Interface changes in a nanobody designed against a DUF7674 protein

The nanobody covered a surface of helices and adjoining loops on a DUF7674 domain-containing protein from Burkholderiales, where acidic side chains lay among aromatic and aliphatic ones. All structures were modeled, and their implications for binding are estimates that no experiment has tested.

Target sequence: MDPVVALYQSVKEKFPALSVRADAFHKTRWEDMLDIGAEYAWFEALADALNDEMRRGIPYQTHKALFEYIAGAYTAGSTAVKQCIDVSFVENLFWQIPSERCAPYWKAVPSAIKELYLDFHHREP

Starting nanobody: QVQLVESGGALVQPGGSLRLSCAASGFTVSRSHSRWYRQAPGKEREWVAGMLPIGGFTSYEDSVKGRFTISRDDARNTVYLQMNSLKPEDTAVYYCNVFGQTEYWGQGTQVTVSS

Structure prediction before any mutation:
């Protein structure tokens, strides 16, 4: 099994409520344009869902386990998994979120996620 | 400033081939979704082909599968659409579209397939 598809399936199994929200963002982004690789693009929608949780004032503690799971998957993962987490998930995290809603998440996310974000954006959110 | 500039549109006979180019500046195509759309006279703009930034995945509208290939050259920051076995129904203005955190469109390039 493709390790990115395996990660996709495990996140949906472990975090079903957030994943349903991510599915809705995924459908809005892509309609029916993706035949293959949809699981790779889905991690952008996972970032969208978390961004929306931040906008709505949901505390980091609600999603702490997810962030730790993703960071662990990054550290242990294949090149494909690392690339997917970097480009699809972390690059899109914190997009257009007010500083007061970002700050609690930024302070608390695992260092692997912070490092990826800073490597691409060259600034804190 | 982000710019997308399409080129390569031409008049071509049925069965012919063309390669469209979309030169990008102000953002990196290799970390963005790349897409081609087309709009024929009197019709709505329709999706033709797409390419994910990662994984090497491409997708195509059914009527172009096997005839069209989307690709990119990361060194030139350019997206391509190779169009083979062209048919009169492929006549349209072709638009490059790039999507990352924000969506950008090119100006379009005219492809005409006629004997």

Residues were numbered sequentially along each chain, not by an antibody scheme. Initially, the binder's CDR1 reached target Trp30, Glu44, Asp86 and Glu91, CDR2 covered target Met33 to Tyr40 and the helix bearing Val87, and CDR3 met target Arg29 and Trp95. Framework Trp47 and Lys65 contacted target Met33 and Asp35, respectively. Each step applied script-chosen changes to the best nanobody so far, called the reference.

Step 1 made Arg31Asp/Leu52Gln/Phe57Ser. Binder Arg31 had formed salt bridges with target Asp86 and Glu91, Leu52 had touched target Leu34 and Gly37, and Phe57 had covered target Ile36, Gly37 and Tyr40. Predicted binding was far weaker. No reliable pose emerged, plausibly because aspartate faced other acids while the polar replacements removed hydrophobic packing.

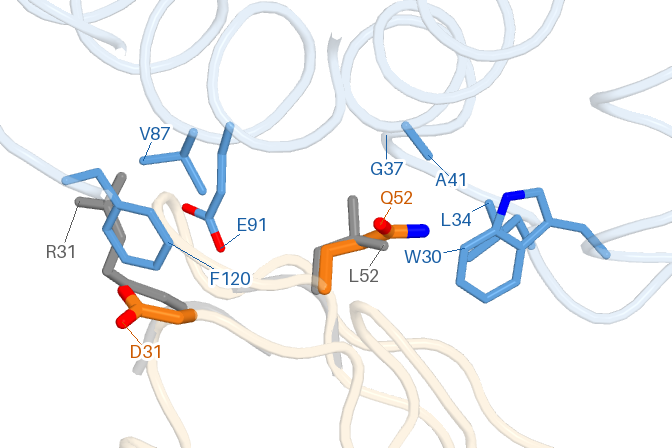
Leu52Gln and Arg31Asp overlaid on the reference pose, with old side chains gray, new ones orange, and target residues including Leu34 and Glu91 blue. Throughout, dashed lines are the polar contacts of just the one model drawn; the description keeps to bonds found in a majority of the models.

Step 2 introduced His33Asn/Leu52Ile/Gln101Arg. Binder His33 had touched target Trp30 and hydrogen-bonded to Glu44, Leu52 had met target Leu34 and Gly37, and Gln101 had contacted target Trp95 and the Glu91 backbone. Predicted binding strengthened, and this became the reference. Asparagine kept the hydrogen bond, isoleucine packed against target Trp30, Ile36 and Gly37, and arginine formed a salt bridge with target Glu91 while resting on Asn92 and Trp95. The added charge pair and packing may both have helped.

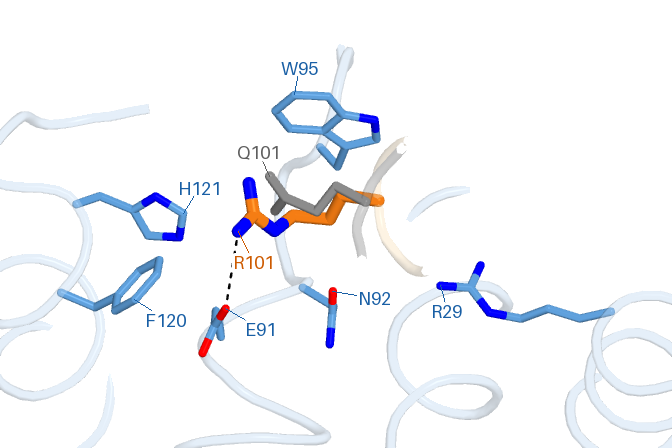
Gln101Arg near target Glu91, Asn92 and Trp95.

In step 3, Ile54Met/Gly100Tyr/Arg101Thr replaced that arginine, an isoleucine nestled against target Tyr40, Gln83, Cys84 and Val87, and a glycine whose backbone bonded to target Arg29. Predicted binding fell sharply. The binder could not be placed confidently, perhaps reflecting lost charge pairing and altered shape.

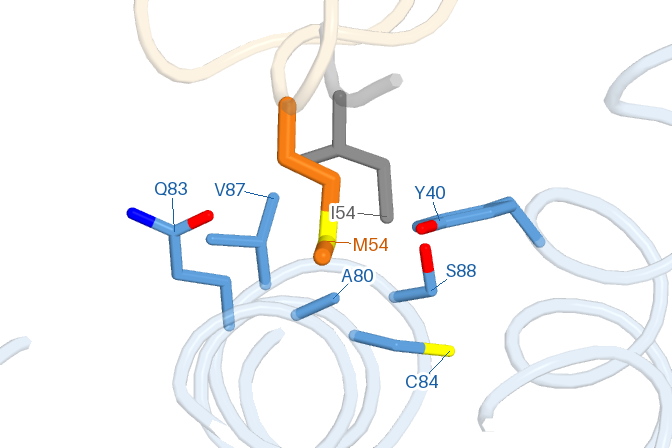
Ile54Met among target Tyr40, Gln83, Cys84 and Val87.

Step 4, Ser34Arg, altered a CDR1 residue that only grazed target Met33. Binding was predicted to be much weaker. No dependable pose remained; this position usually points into the nanobody core, where arginine would fit poorly.

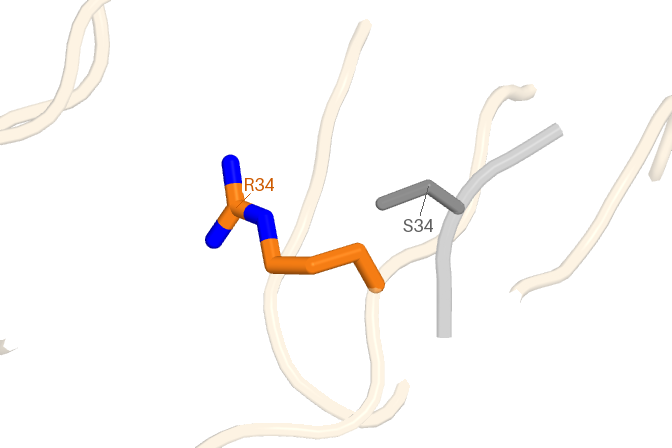
Ser34Arg, with no target residue close enough to draw.

Step 5 made Gly50Val in CDR2, where glycine had scarcely touched target Met33 and Ile36. The result was far weaker predicted binding. The pose was uncertain, but there may have been no room for a branched side chain.

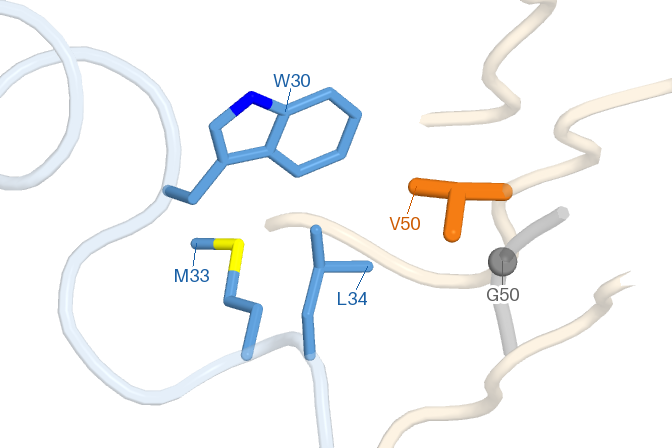
Gly50Val near target Trp30, Met33 and Leu34.

Step 6 tested Arg31Tyr/Phe99Tyr. The arginine had paired with target Asp86 and Glu91 and touched Val87 and Phe120, while the phenylalanine lay against target Trp30. Predicted binding weakened. Binder Tyr31 retained only target Phe120, and binder Tyr99 shifted to target Arg29. The missing salt bridges were a likely contributor.

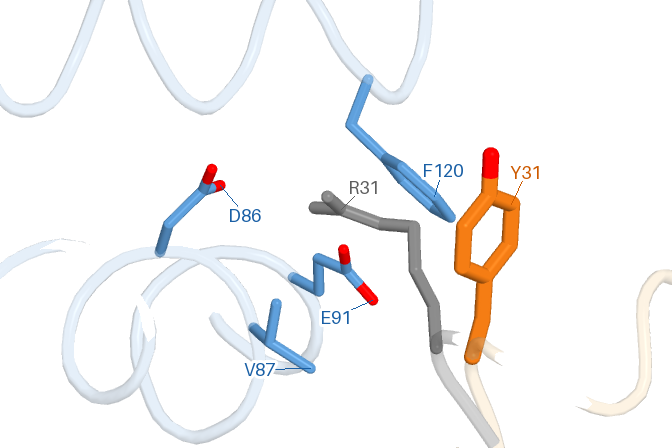
Arg31Tyr beside target Asp86, Glu91 and Phe120.

Step 7, Arg31Lys/Ser34Pro/Thr58Lys, changed the same salt-bridging arginine and residues that brushed target Met33 and Ile36. Predicted binding was much weaker. No trustworthy pose resulted; proline may have distorted the binder's backbone, though its effect was not isolated.

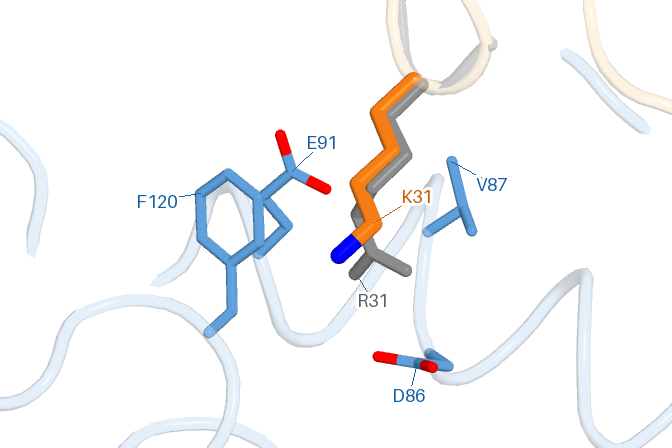
Arg31Lys overlaid on the reference pose near target Asp86 and Glu91.

In step 8, Phe99Ala shortened the CDR3 side chain resting on target Trp30. Predicted binding dropped steeply. The model settled on no clear pose, suggesting that alanine was too short to engage this patch.

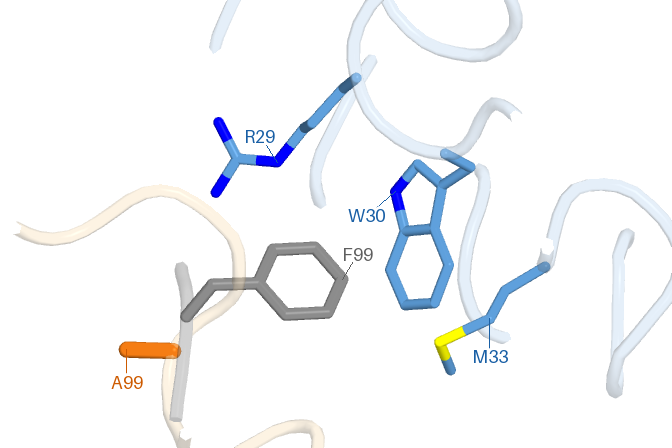
Phe99Ala overlaid on the reference pose near target Arg29, Trp30 and Met33.

Step 9, Phe99Glu/Gly100Lys, replaced that phenylalanine on target Trp30 and the glycine bonded to target Arg29. Stronger predicted binding made this the new reference. Glutamate formed a salt bridge with target Arg29, despite lying near Glu44. Lysine paired with target Glu91, touched Phe120 and hydrogen-bonded to the Val87 backbone. Binder Arg101 also gained salt bridges to target Glu44 and Asp48, so better charge matching across CDR3 probably outweighed the lost aromatic packing.

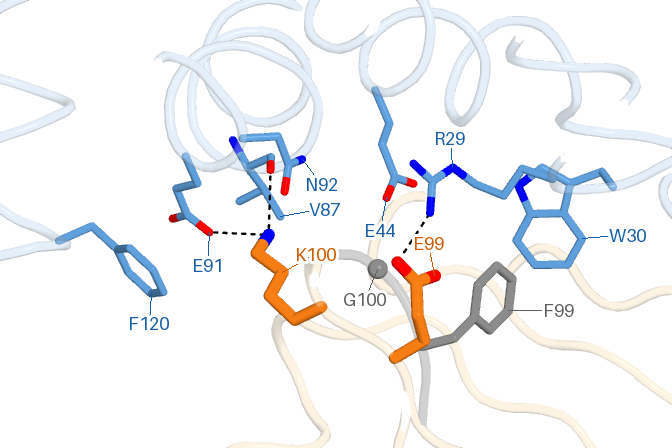
Phe99Glu and Gly100Lys among target Arg29, Glu44, Val87 and Glu91.

Step 10 made Asn33Met, where asparagine had touched target Trp30 and hydrogen-bonded to Glu44. Predicted binding was weaker. The new methionine packed against target Trp30 and Met33, which apparently did not repay the lost hydrogen bond.

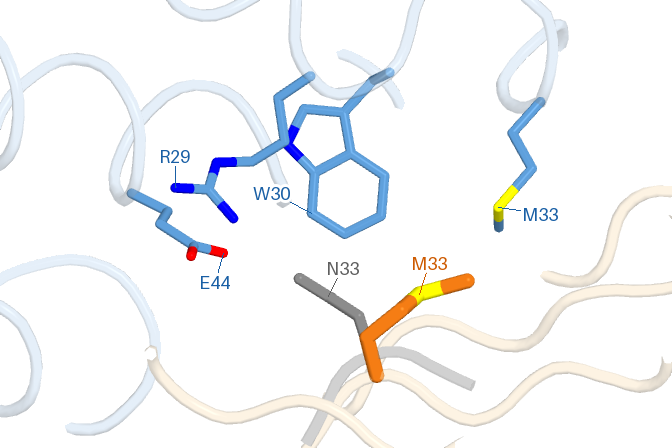
Asn33Met near target Trp30, Met33 and Glu44.

Step 11 introduced Arg31Met/Arg35Trp. Binder Arg31 had paired with target Glu91, and binder Arg35 had leaned on target Trp30. Much weaker binding was predicted. No reliable pose was found; lost positive charge and tryptophan's bulk were both possible causes.

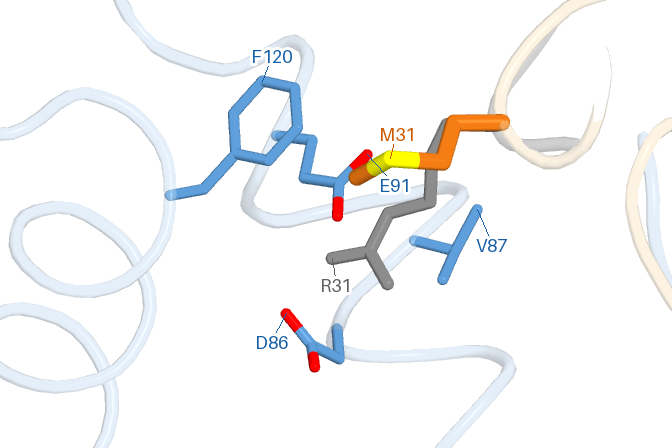
Arg31Met beside target Asp86, Val87 and Glu91.

In step 12, Asn33Asp/Lys100His replaced the asparagine bonded to target Glu44 and the lysine engaging target Glu91, Val87 and Phe120. Predicted binding declined. Aspartate paired with target Arg29 but sat near the like-charged Glu44, while histidine hydrogen-bonded to target Glu91 without a salt bridge. Binder Arg101 also lost its bridge to target Glu44. The more negative binder probably suited this acidic patch less well.

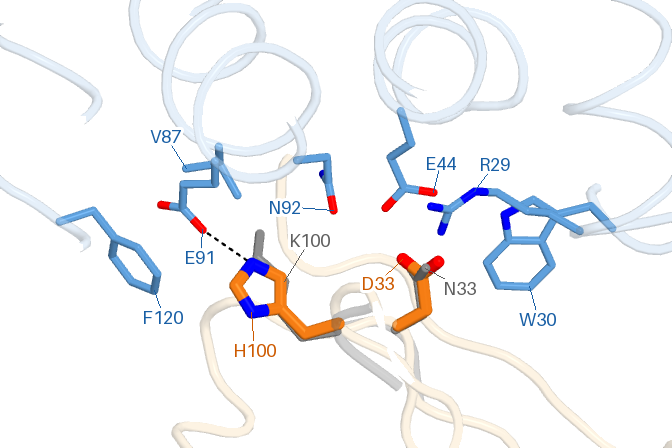
Asn33Asp and Lys100His among target Arg29, Glu44 and Glu91.

Step 13, Phe57Tyr/Glu99Asp, altered the ring covering target Ile36, Gly37 and Tyr40 and the acid paired with target Arg29. Predicted binding was far weaker. Both replacements kept those contacts, although binder Lys100 lost packing against target Glu91 and Phe120. The contacts did not explain so large a loss.

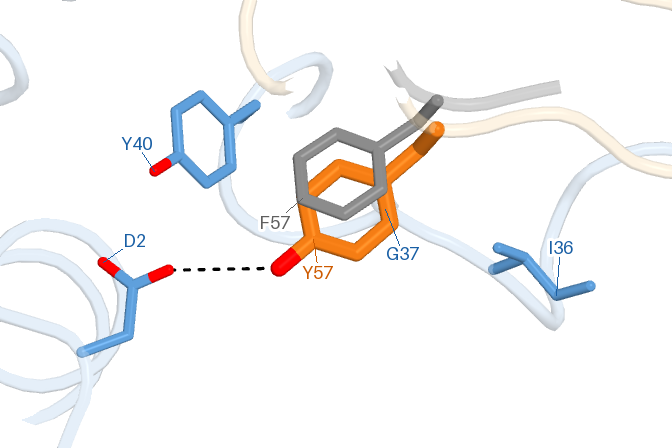
Phe57Tyr beside target Ile36, Gly37 and Tyr40.

Step 14 made Arg35Tyr at a CDR1 position resting on target Trp30. Predicted binding weakened greatly. Tyrosine still touched that tryptophan, while binder Lys100 lost packing against target Glu91 and Phe120. Arginine's charge or flexibility may have mattered, but the contacts left the cause unclear.

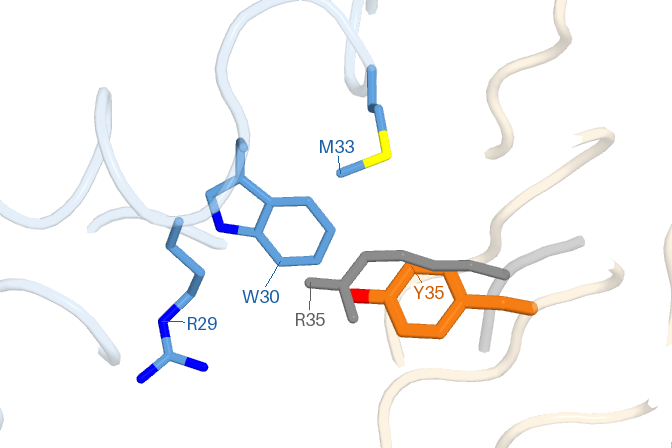
Arg35Tyr near target Arg29, Trp30 and Met33.

Step 15, Pro53Ser, changed a CDR2 residue packed against target Val87. Binding was predicted to be stronger, and the variant became the reference. Serine only skimmed target Glu44, Val87 and Ser88. Elsewhere, binder Arg35 gained a hydrogen bond to the target Arg29 backbone, and binder Ile52 and Ser59 gained packing on target Gly37 and Asp35, though other contacts were lost. Removing proline's constraint may have let the loop settle more favorably.

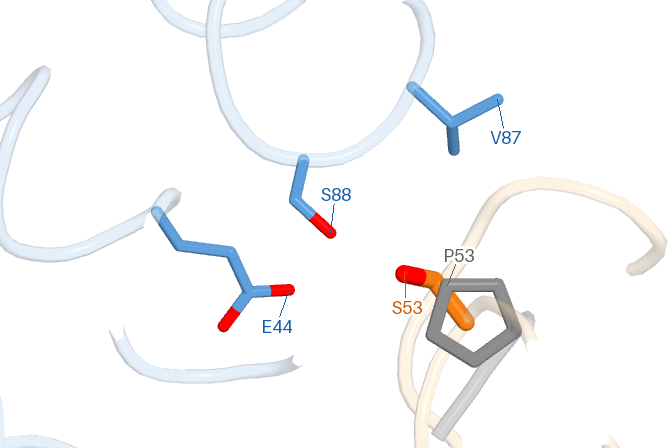
Pro53Ser near target Glu44, Val87 and Ser88.

Step 16 tested Arg31Lys alone, where arginine had bridged target Asp86 and Glu91 and touched Val87 and Phe120. Weaker predicted binding followed. Lysine kept only target Phe120, suggesting that positive charge could not substitute for arginine's reach and broad guanidinium group.

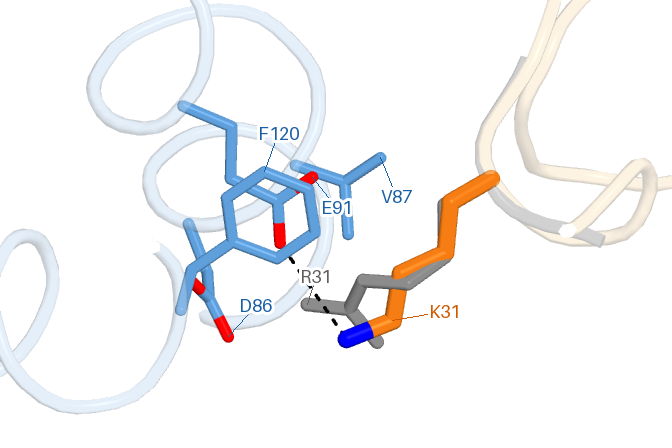
Arg31Lys beside target Asp86, Glu91 and Phe120.

In step 17, Arg31Leu/Asn33Met replaced that salt-bridging arginine and the asparagine bonded to target Glu44. Predicted binding was much weaker. No convincing pose emerged, plausibly because nonpolar side chains left the target's acids without partners.

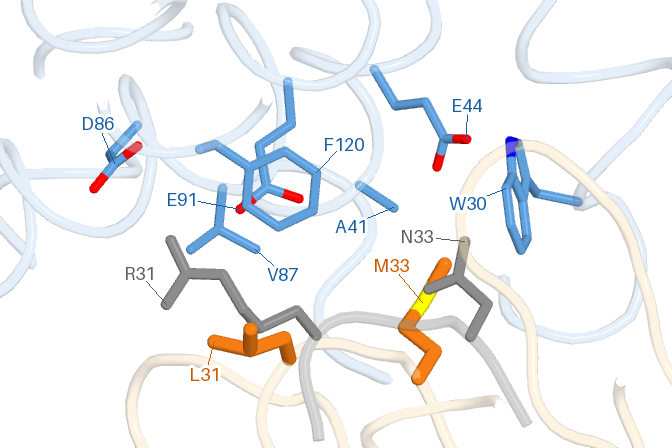
Arg31Leu and Asn33Met among target Trp30, Glu44, Asp86 and Glu91.

Step 18 made Arg31Leu alone, again replacing the partner of target Asp86 and Glu91. Predicted binding fell substantially. Leucine made only glancing contact with target Val87 and Phe120, so it apparently supplied neither arginine's charge pairing nor its packing.

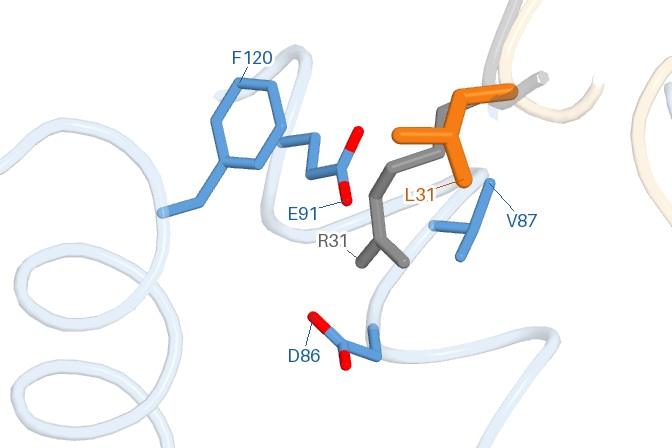
Arg31Leu beside target Asp86, Val87, Glu91 and Phe120.

The best design came from step 15 and carried His33Asn/Leu52Ile/Pro53Ser/Phe99Glu/Gly100Lys/Gln101Arg. Its interface was modeled with confidence, and its predicted binding was far stronger than that of the starting nanobody.

Final sequence: QVQLVESGGALVQPGGSLRLSCAASGFTVSRSNSRWYRQAPGKEREWVAGMISIGGFTSYEDSVKGRFTISRDDARNTVYLQMNSLKPEDTAVYYCNVEKRTEYWGQGTQVTVSS

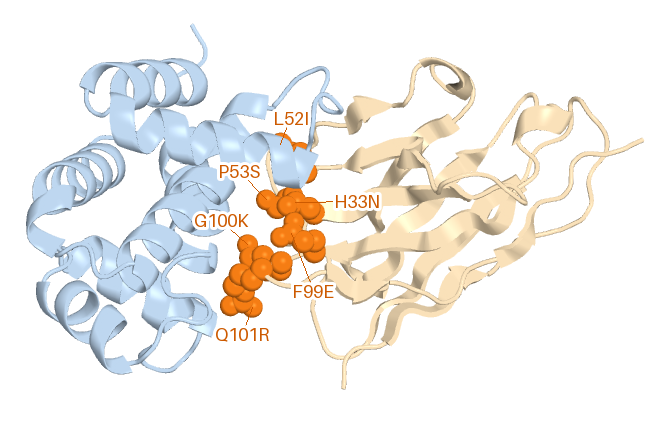
The final complex, with the target pale blue, the binder pale orange and side chains differing from the start as orange spheres.

Overall, the predictions favored a binder that matched the target's charges while covering its hydrophobic patches. In CDR1, this meant Arg31 facing target Asp86 and Glu91, a neutral hydrogen-bond donor at 33 for target Glu44, and Arg35 against target Trp30. In CDR3, they favored Glu99 opposite target Arg29, Lys100 opposite target Glu91 and Arg101 along target Asn92 and Trp95, although each arrived alongside other changes. Hydrophobic Ile52, Ile54 and Phe57 supplied the CDR2 packing, with serine preferred to proline at 53, while framework Trp47 and Lys65 held target Met33 and Asp35. The predictions disfavored replacing binder Arg31, even with lysine, as well as methionine at 33, tyrosine at 35, alanine at 99, and larger residues at 34 or 50, despite how little those small residues touched the target.